The surface covered by this nanobody lay on the bifunctional adenosylcobinamide kinase/adenosylcobinamide-phosphate guanylyltransferase of Metabacillus fastidiosus. It combined aromatic and aliphatic side chains on helices, basic residues on strands, and largely polar loops.

Target sequence: MHFVCGGAFQGKKKWVKSFYKLDDEQCRCFNGYSELVFPDLSSCNGIVIIEGIEMMIQSFGSVNARQEFRSILEQWMDWILSSVQNKLIIIGCEIGMGIVPLEKENRVWRDIVGWCYQDIAARASRVDKVWCGLAERLK

Starting nanobody: QLQLVESGGGLVQAGGSMRLSCAASRNIRYDIVGWHRQAPGKQRELVAKIDIIGTAYADSVKGRFTISRDNTKNTVYLQMNSLKVEDTAVYYCAASDIRRFKTYWGQGTQVTVSS

This is the structural model for those sequences.
């Protein structure tokens, strides 16, 4: 599993496609800003890119969001091992960088997303931070 | 076309070690390469895989098996330690070209673990 993070408009997805030398026909992409639903990967084969993971996490109720997300991560890790063809790339926007949310609900969700990012990073084989189209490998 | 040739299989006593090799006919740096095994009467299972960013292992082999790659020789290895009778199977190398969505298979090598 590859986790790619950074601020908004830093070119994260473009960097991923360049790193793996992919075009749009060679991967299946899910976008949390287009659909607030965690994809079921059991019907997928090959390369999956999940972007806007922070929006998908916000689809949970706040009480158990981290535990529900850990369950999703376990299912995705099992999917990765189910076939040699399967690869998962998760792209997330760093929500806590540079802006303090004005509303209490947004602060709670910033914290929950941050905890979920720790859970992704702990399970990932590689973590990169993208800034201005350039990546720094963190793991 | 990609050709894969497995070698290194044979007979080994329980608790022993063995190293399998998978030699590729071309550079496989960007391929996902996996070792699979099929025991008699069972489904083929992926036990280890390696790509440009890392490795993954089935729970049944974690801590005992290590997959590695030598890109200068176009070869992927499976180091198998602390072998058990239940590891007895035909072992297959497979490589997936992530850009062409094609998987290529080797012919397999027999590993037999005796008690």
């Amino acid at each position: 599993m590859h986790f790619v993070c950074g601020g908004a408009f830093q070119g994260k997805k473009k960097w991923v496609k360049s790193f793996y030398k992919l075009d749009d026909e060679q991967c299946r992409c899910f976008n949390g800003y287009s659909e607030l639903v965690f994809p079921d990967l059991s019907s997928c084969n090959g390369i999956v890119i999940i972007e806007g993971i922070e929006m998908m996490i916000q689809s949970f109720g706040s009480v158990n969001a981290r535990q529900e997300f850990r369950s999703i991560l376990e299912q995705w890790m099992d999917w990765i091992l189910s076939s040699v063809q399967n690869k998962l790339i998760i792209i997330g926007c760093e929500i806590g960088m540079g802006i303090v949310p004005l509303e209490k609900e947004n602060r709670v969700w910033r914290d929950i997303v941050g905890w979920c990012y720790q859970d992704i990073a702990a399970r990932a084989s590689r973590v990169d931070k993208v800034w201005c189209g350039l990546a720094e490998r963190l793991k | 076309q990609l050709q894969l040739v497995e070698s290194g299989g044979g007979l080994v006593q329980a608790g022993g070690s063995m190293r399998l090799s998978c030699a590729a006919s071309r550079n496989i740096r960007y391929d996902i390469v996996g070792w699979h095994r099929q025991a008699p009467g069972k489904q083929r299972e992926l036990v280890a895989k390696i790509d440009i960013i890392g490795t993954a292992y089935a729970d049944s082999v974690k801590g005992r098996f290590t997959i590695s790659r030598d890109n200068t020789k176009n070869t992927v290895y499976l180091q198998m330690n602390s072998l058990k009778v239940e590891d007895t199977a035909v072992y297959y190398c497979a490589a997936s070209d992530i850009r062409r969505f094609k998987t290529y298979w080797g012919q397999g090598t027999q590993v037999t673990v005796s008690s």

All structures were models, and each effect on binding was predicted from them rather than measured. Residues were numbered sequentially along each chain, not by an antibody scheme. Each design was made from, and compared with, the best one so far, called the working design.

The first design, S to N at position 96 in CDR3, was predicted to be very harmful. The serine had rested against target V84 and Q85. The variant could not be placed reliably on the target, so no new contacts explained the loss, and serine stayed.

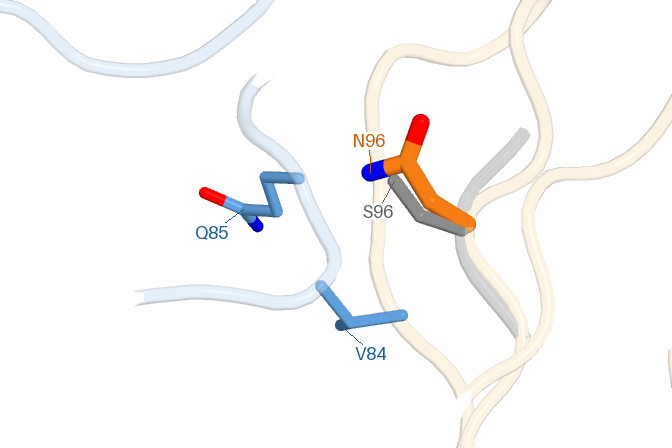
S to N at position 96, overlaid on the earlier pose, with the old side chain gray, the new one orange and target V84 and Q85 blue. In every panel, a dashed line is a polar contact in that particular model; only those that persist from model to model count as bonds in the text.

With I to W at position 98, also in CDR3, predicted affinity was lower. The isoleucine had lain against target I47. The large indole may have been hard to accommodate, but its placement was uncertain. Isoleucine was kept.

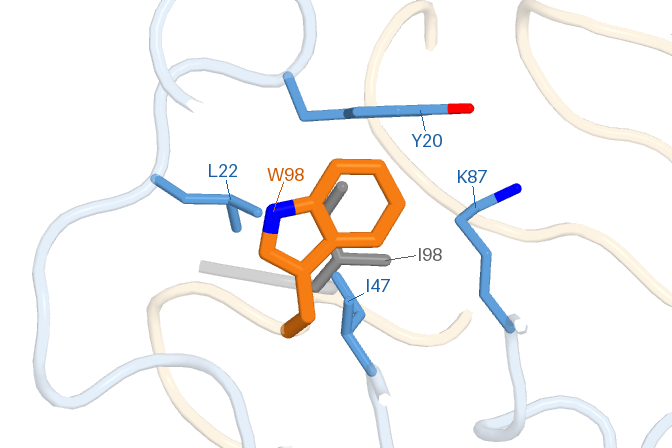
I to W at position 98, with target Y20, L22, I47 and K87.

In CDR1, Y to I at position 30 was expected to give a much weaker binder. The tyrosine had leaned on target K21, a contact that a branched aliphatic group perhaps could not replace. No dependable binding geometry emerged, and the mutation was dropped.

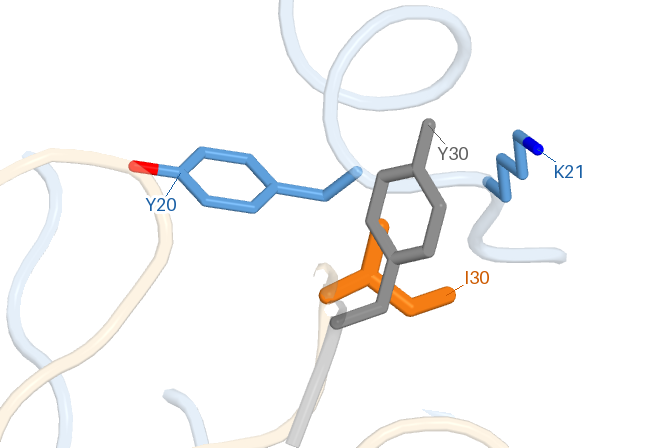
Y to I at position 30, with target Y20 and K21.

Y to D at position 30 was predicted to stabilize the complex. Where tyrosine had packed against target K21, aspartate formed a salt bridge with it. Both an aromatic ring and a carboxylate can attract a lysine's charge, which may explain why both outperformed isoleucine. D30 entered the working design.

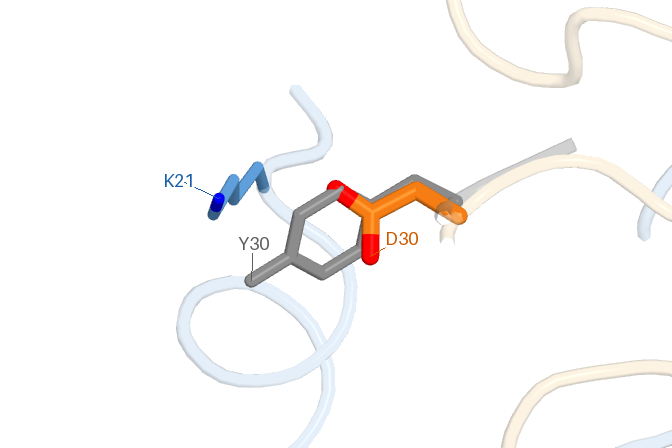
Y to D at position 30, beside target K21.

The next design combined S to F at position 96 with T to V at position 103, and the modelled interaction got stronger. Phenylalanine kept the contacts with target V84 and Q85 and also reached G46. Valine exchanged threonine's hydrogen bond to target Q85 for packing against V84 and Q85. Elsewhere, binder D51 gained packing against target K87, while binder R99 lost a backbone hydrogen bond to target Q26. Fuller nonpolar coverage of the loop probably helped, though neither CDR3 mutation could be credited alone. Both were carried forward.

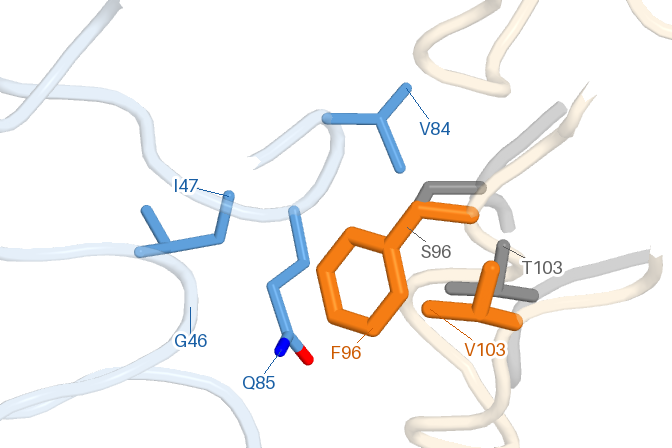
S to F at position 96 and T to V at position 103, with target G46, I47, V84 and Q85.

Pairing F to L at position 96 with R to N at position 99 made predicted affinity much lower. Leucine touched target Q85 but no longer G46 or V84. Arginine had only grazed target Q26, whereas binder N99 and I98 now made backbone hydrogen bonds with it. Binder D51 and F101 lost packing against target K87 and N45, respectively. Lost packing plausibly outweighed the new bonds, but the mutations' effects were inseparable. Neither was kept.

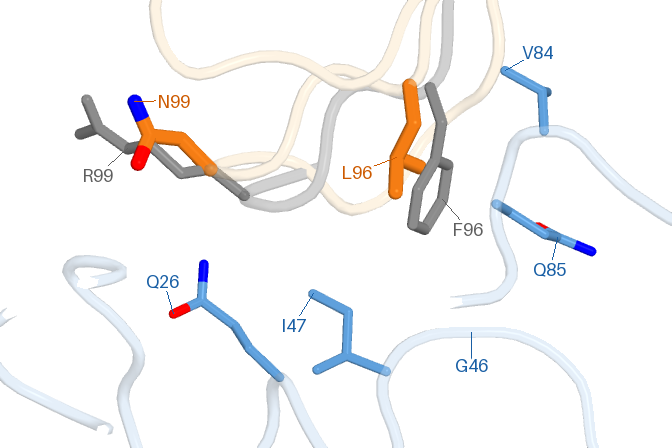
F to L at position 96 and R to N at position 99, with target Q26, G46, V84 and Q85.

In CDR2, K to F at position 49 was predicted to destabilize the complex severely. The lysine had hydrogen-bonded to the target backbone at I80, S83 and N86. Phenylalanine lay against target I80 and L81 but had no donor for backbone carbonyls, the likely reason for the loss. Lysine remained.

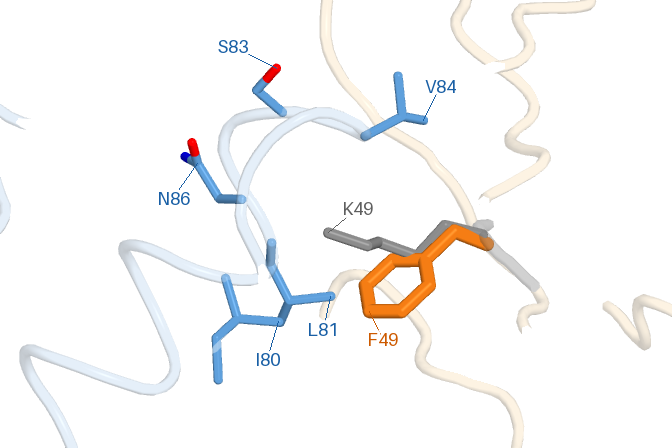
K to F at position 49, with target I80, L81, S83 and N86.

I to L at position 53, also in CDR2, made the modelled interaction much weaker. Isoleucine had contacted target H2, F19, Y20 and R126, of which leucine retained only H2 and R126. Binder D51, F96 and F101 also lost packing, suggesting that the altered branching shifted the wider interface. The working design was unchanged.

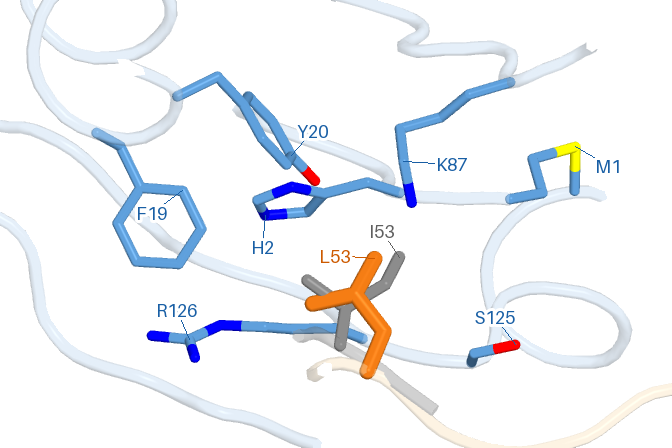
I to L at position 53, with target H2, F19, Y20 and R126.

I to Y at position 53 was predicted to be very harmful and was set aside. The ring may have been too large for isoleucine's place among target H2, F19, Y20 and R126, although there was no trustworthy pose to confirm this.

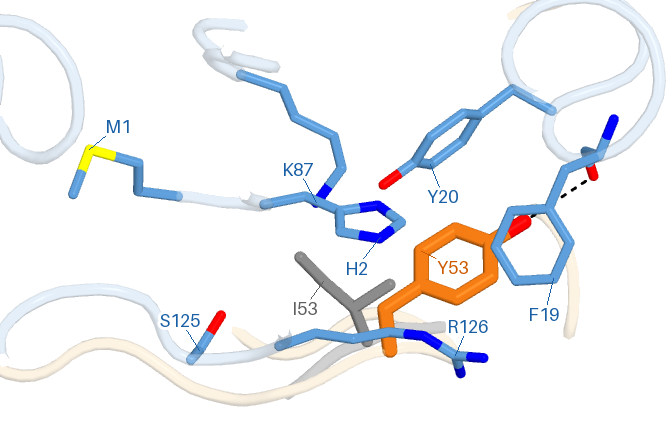
I to Y at position 53, among target H2, F19, Y20 and R126.

I to V at position 52 was predicted to be harmless. The shorter side chain gave up target F19 but still met Y20, so contact with F19 appeared dispensable here. With no clear gain, the working design kept isoleucine.

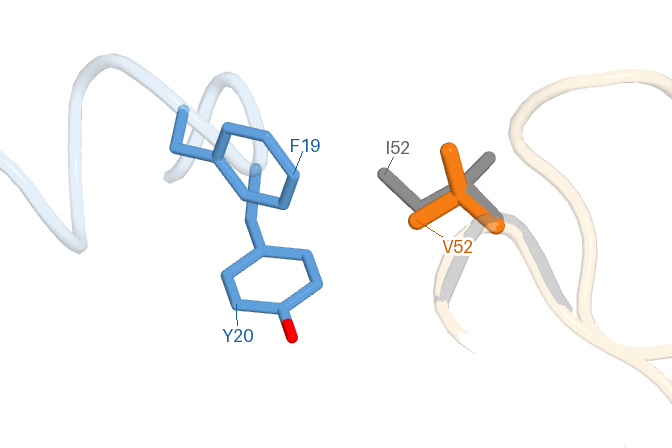
I to V at position 52, beside target F19 and Y20.

The design carrying I to D at position 32 in CDR1 was expected to be a weaker binder. Packing against target V84 and K87 gave way to a salt bridge with K87, and binder D51, F96 and F101 lost packing too. Target K87 already had an acidic partner in binder D51, so another may not have repaid the lost nonpolar contact. Isoleucine stayed.

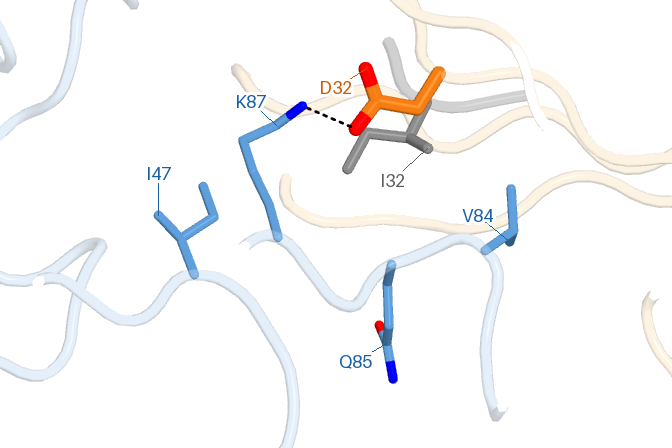
I to D at position 32, with target I47, V84, Q85 and K87.

With I to W at position 52 and Y to K at position 57, predicted affinity was much lower. Tryptophan met target F19 and Y20 as isoleucine had, and lysine, like tyrosine, only brushed target L81. Contacts shifted elsewhere, with binder L46 losing target S83, but they did not clearly explain so large a drop or assign it to either mutation. Both were discarded.

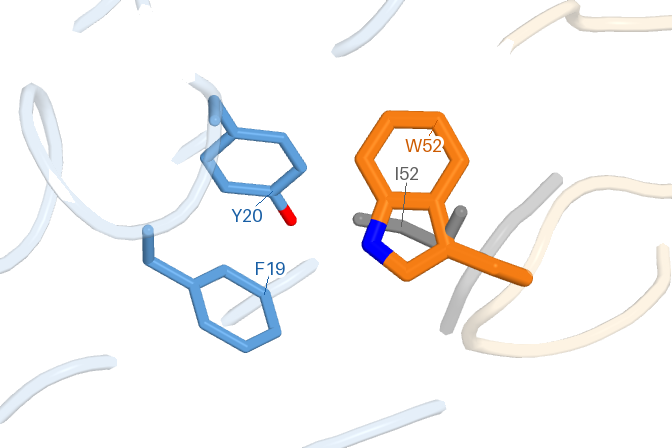
I to W at position 52, with target F19 and Y20.

I to S at position 53 was predicted to be helpful. Serine lost isoleucine's contact with target F19 but still fitted against H2, Y20 and R126. It added hydrogen bonds to target Y20 and K87, and a backbone hydrogen bond with S125. Binder D30 and K49 also gained packing. This partly polar site apparently suited a small hydroxyl-bearing residue better than isoleucine, leucine or tyrosine. S53 joined the working design.

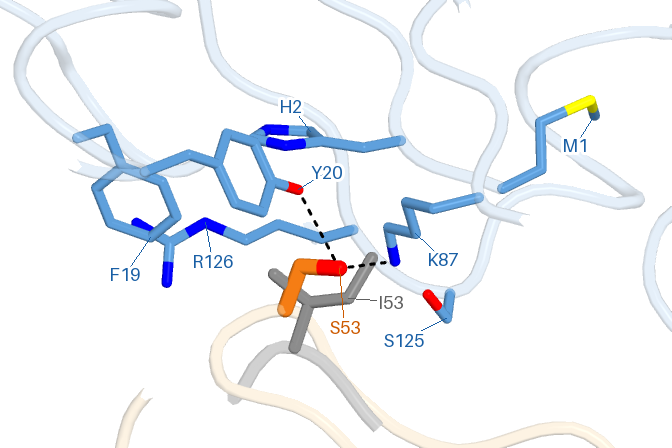
I to S at position 53, with target H2, Y20, K87, S125 and R126.

Together, G to A at position 34 and Y to L at position 57 left the modelled interaction about as strong as before. Alanine settled against target V84, which glycine had scarcely reached, while position 57 stayed at the fringe of target L81. Binder H36 lost target V84 and binder F96 lost target G46, perhaps offsetting the added contact. The pair was not adopted.

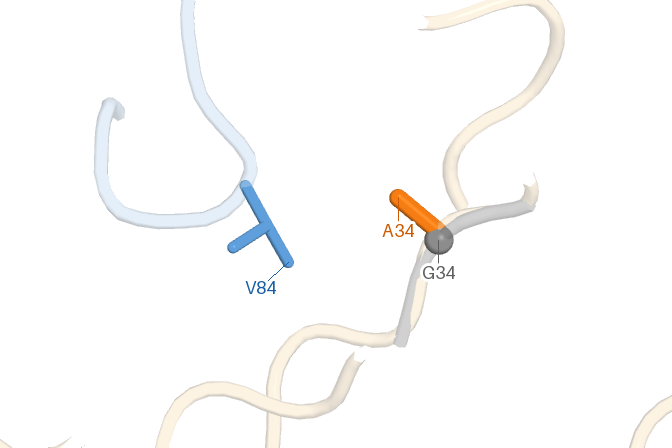
G to A at position 34, beside target V84.

I to L at position 32 was predicted to destabilize the complex greatly. Isoleucine had rested on target V84, and the leucine variant had no reliable placement. Taken with the aspartate result, this suggested that shape mattered as well as hydrophobicity. Isoleucine was retained.

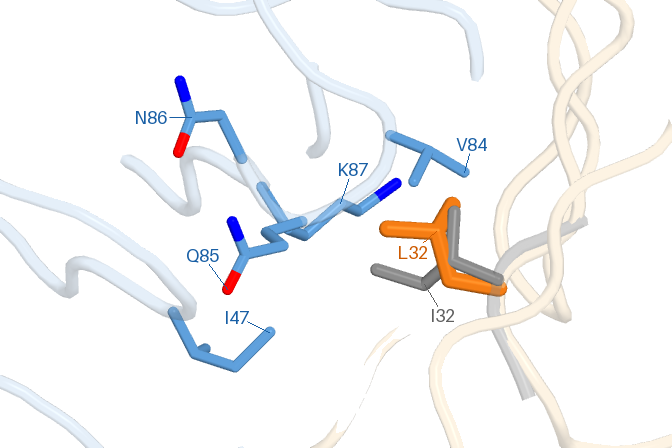
I to L at position 32, overlaid on the earlier pose, with target I47, V84, Q85 and K87.

F to H at position 96 was expected to give a weaker binder. Histidine still touched target Q85 and hydrogen-bonded to its backbone, but lacked phenylalanine's contacts with G46 and V84. Broad nonpolar packing seemed worth more than the polar bond, and phenylalanine stayed.

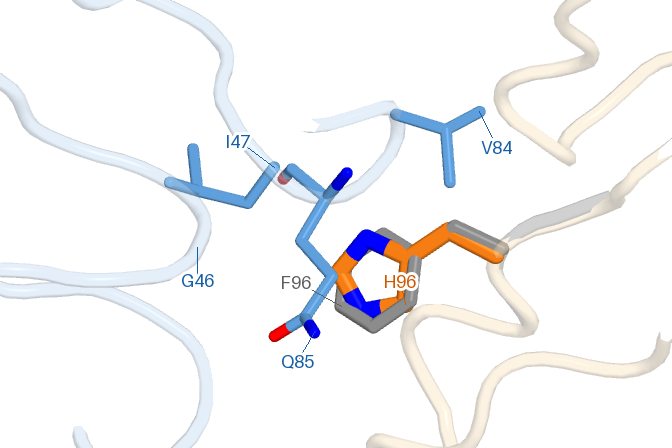
F to H at position 96, with target G46, I47, V84 and Q85.

With I to E at position 52, the modelled interaction got much weaker. Glutamate kept the contact with target F19 but lost Y20, and binder S53 lost its hydrogen bond to that tyrosine. A charge probably suited this aromatic patch poorly, and the mutation was rejected.

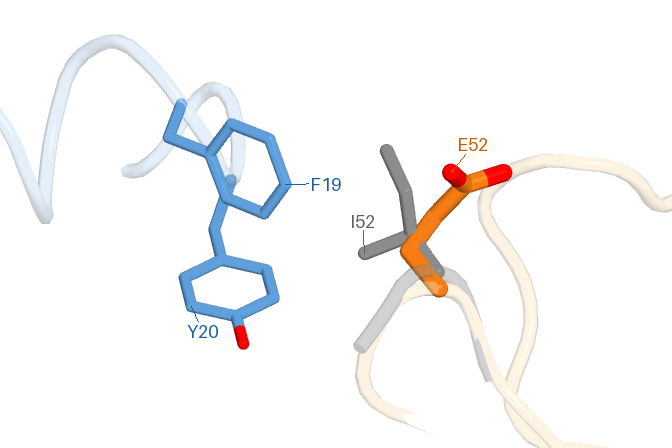
I to E at position 52, with target F19 and Y20.

The best design overall carried Y to D at position 30, I to S at position 53, S to F at position 96 and T to V at position 103. Its predicted affinity was much higher than that of the starting nanobody, and its interface was modelled with confidence.

Final sequence: QLQLVESGGGLVQAGGSMRLSCAASRNIRDDIVGWHRQAPGKQRELVAKIDISGTAYADSVKGRFTISRDNTKNTVYLQMNSLKVEDTAVYYCAAFDIRRFKVYWGQGTQVTVSS

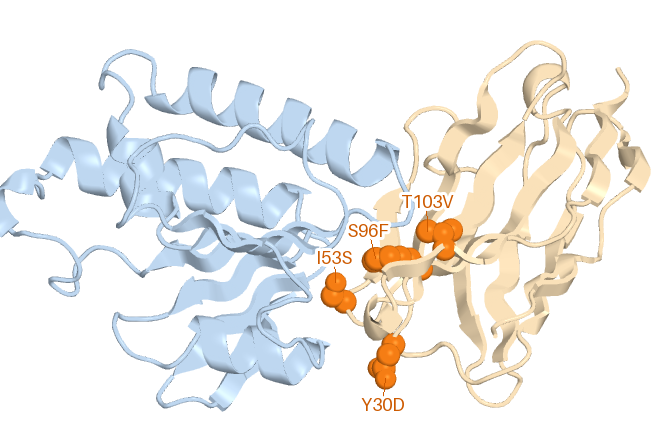
The whole final complex, with the target pale blue, the binder pale orange and side chains that differ from the start as orange spheres.

On this target, the predictions favored well-placed polar groups amid close nonpolar packing. The binder's polar anchors were D30 and D51, facing target K21 and K87 respectively, K49, bonding to the target backbone, and the small S53, bonding to target Y20 and K87. Around target V84 and Q85, the predictions preferred isoleucine at binder position 32 and phenylalanine at 96, accompanied by valine at 103. Against target Y20, a compact branched residue, isoleucine or valine, served at position 52.

The predictions disfavored replacing the donor at binder position 49 with an aromatic ring, placing acids at 32 or 52, and using isoleucine at 30, asparagine or histidine at 96, tyrosine at 53 or tryptophan at 98. Even the seemingly conservative exchange of isoleucine for leucine was predicted to be very harmful at positions 32 and 53.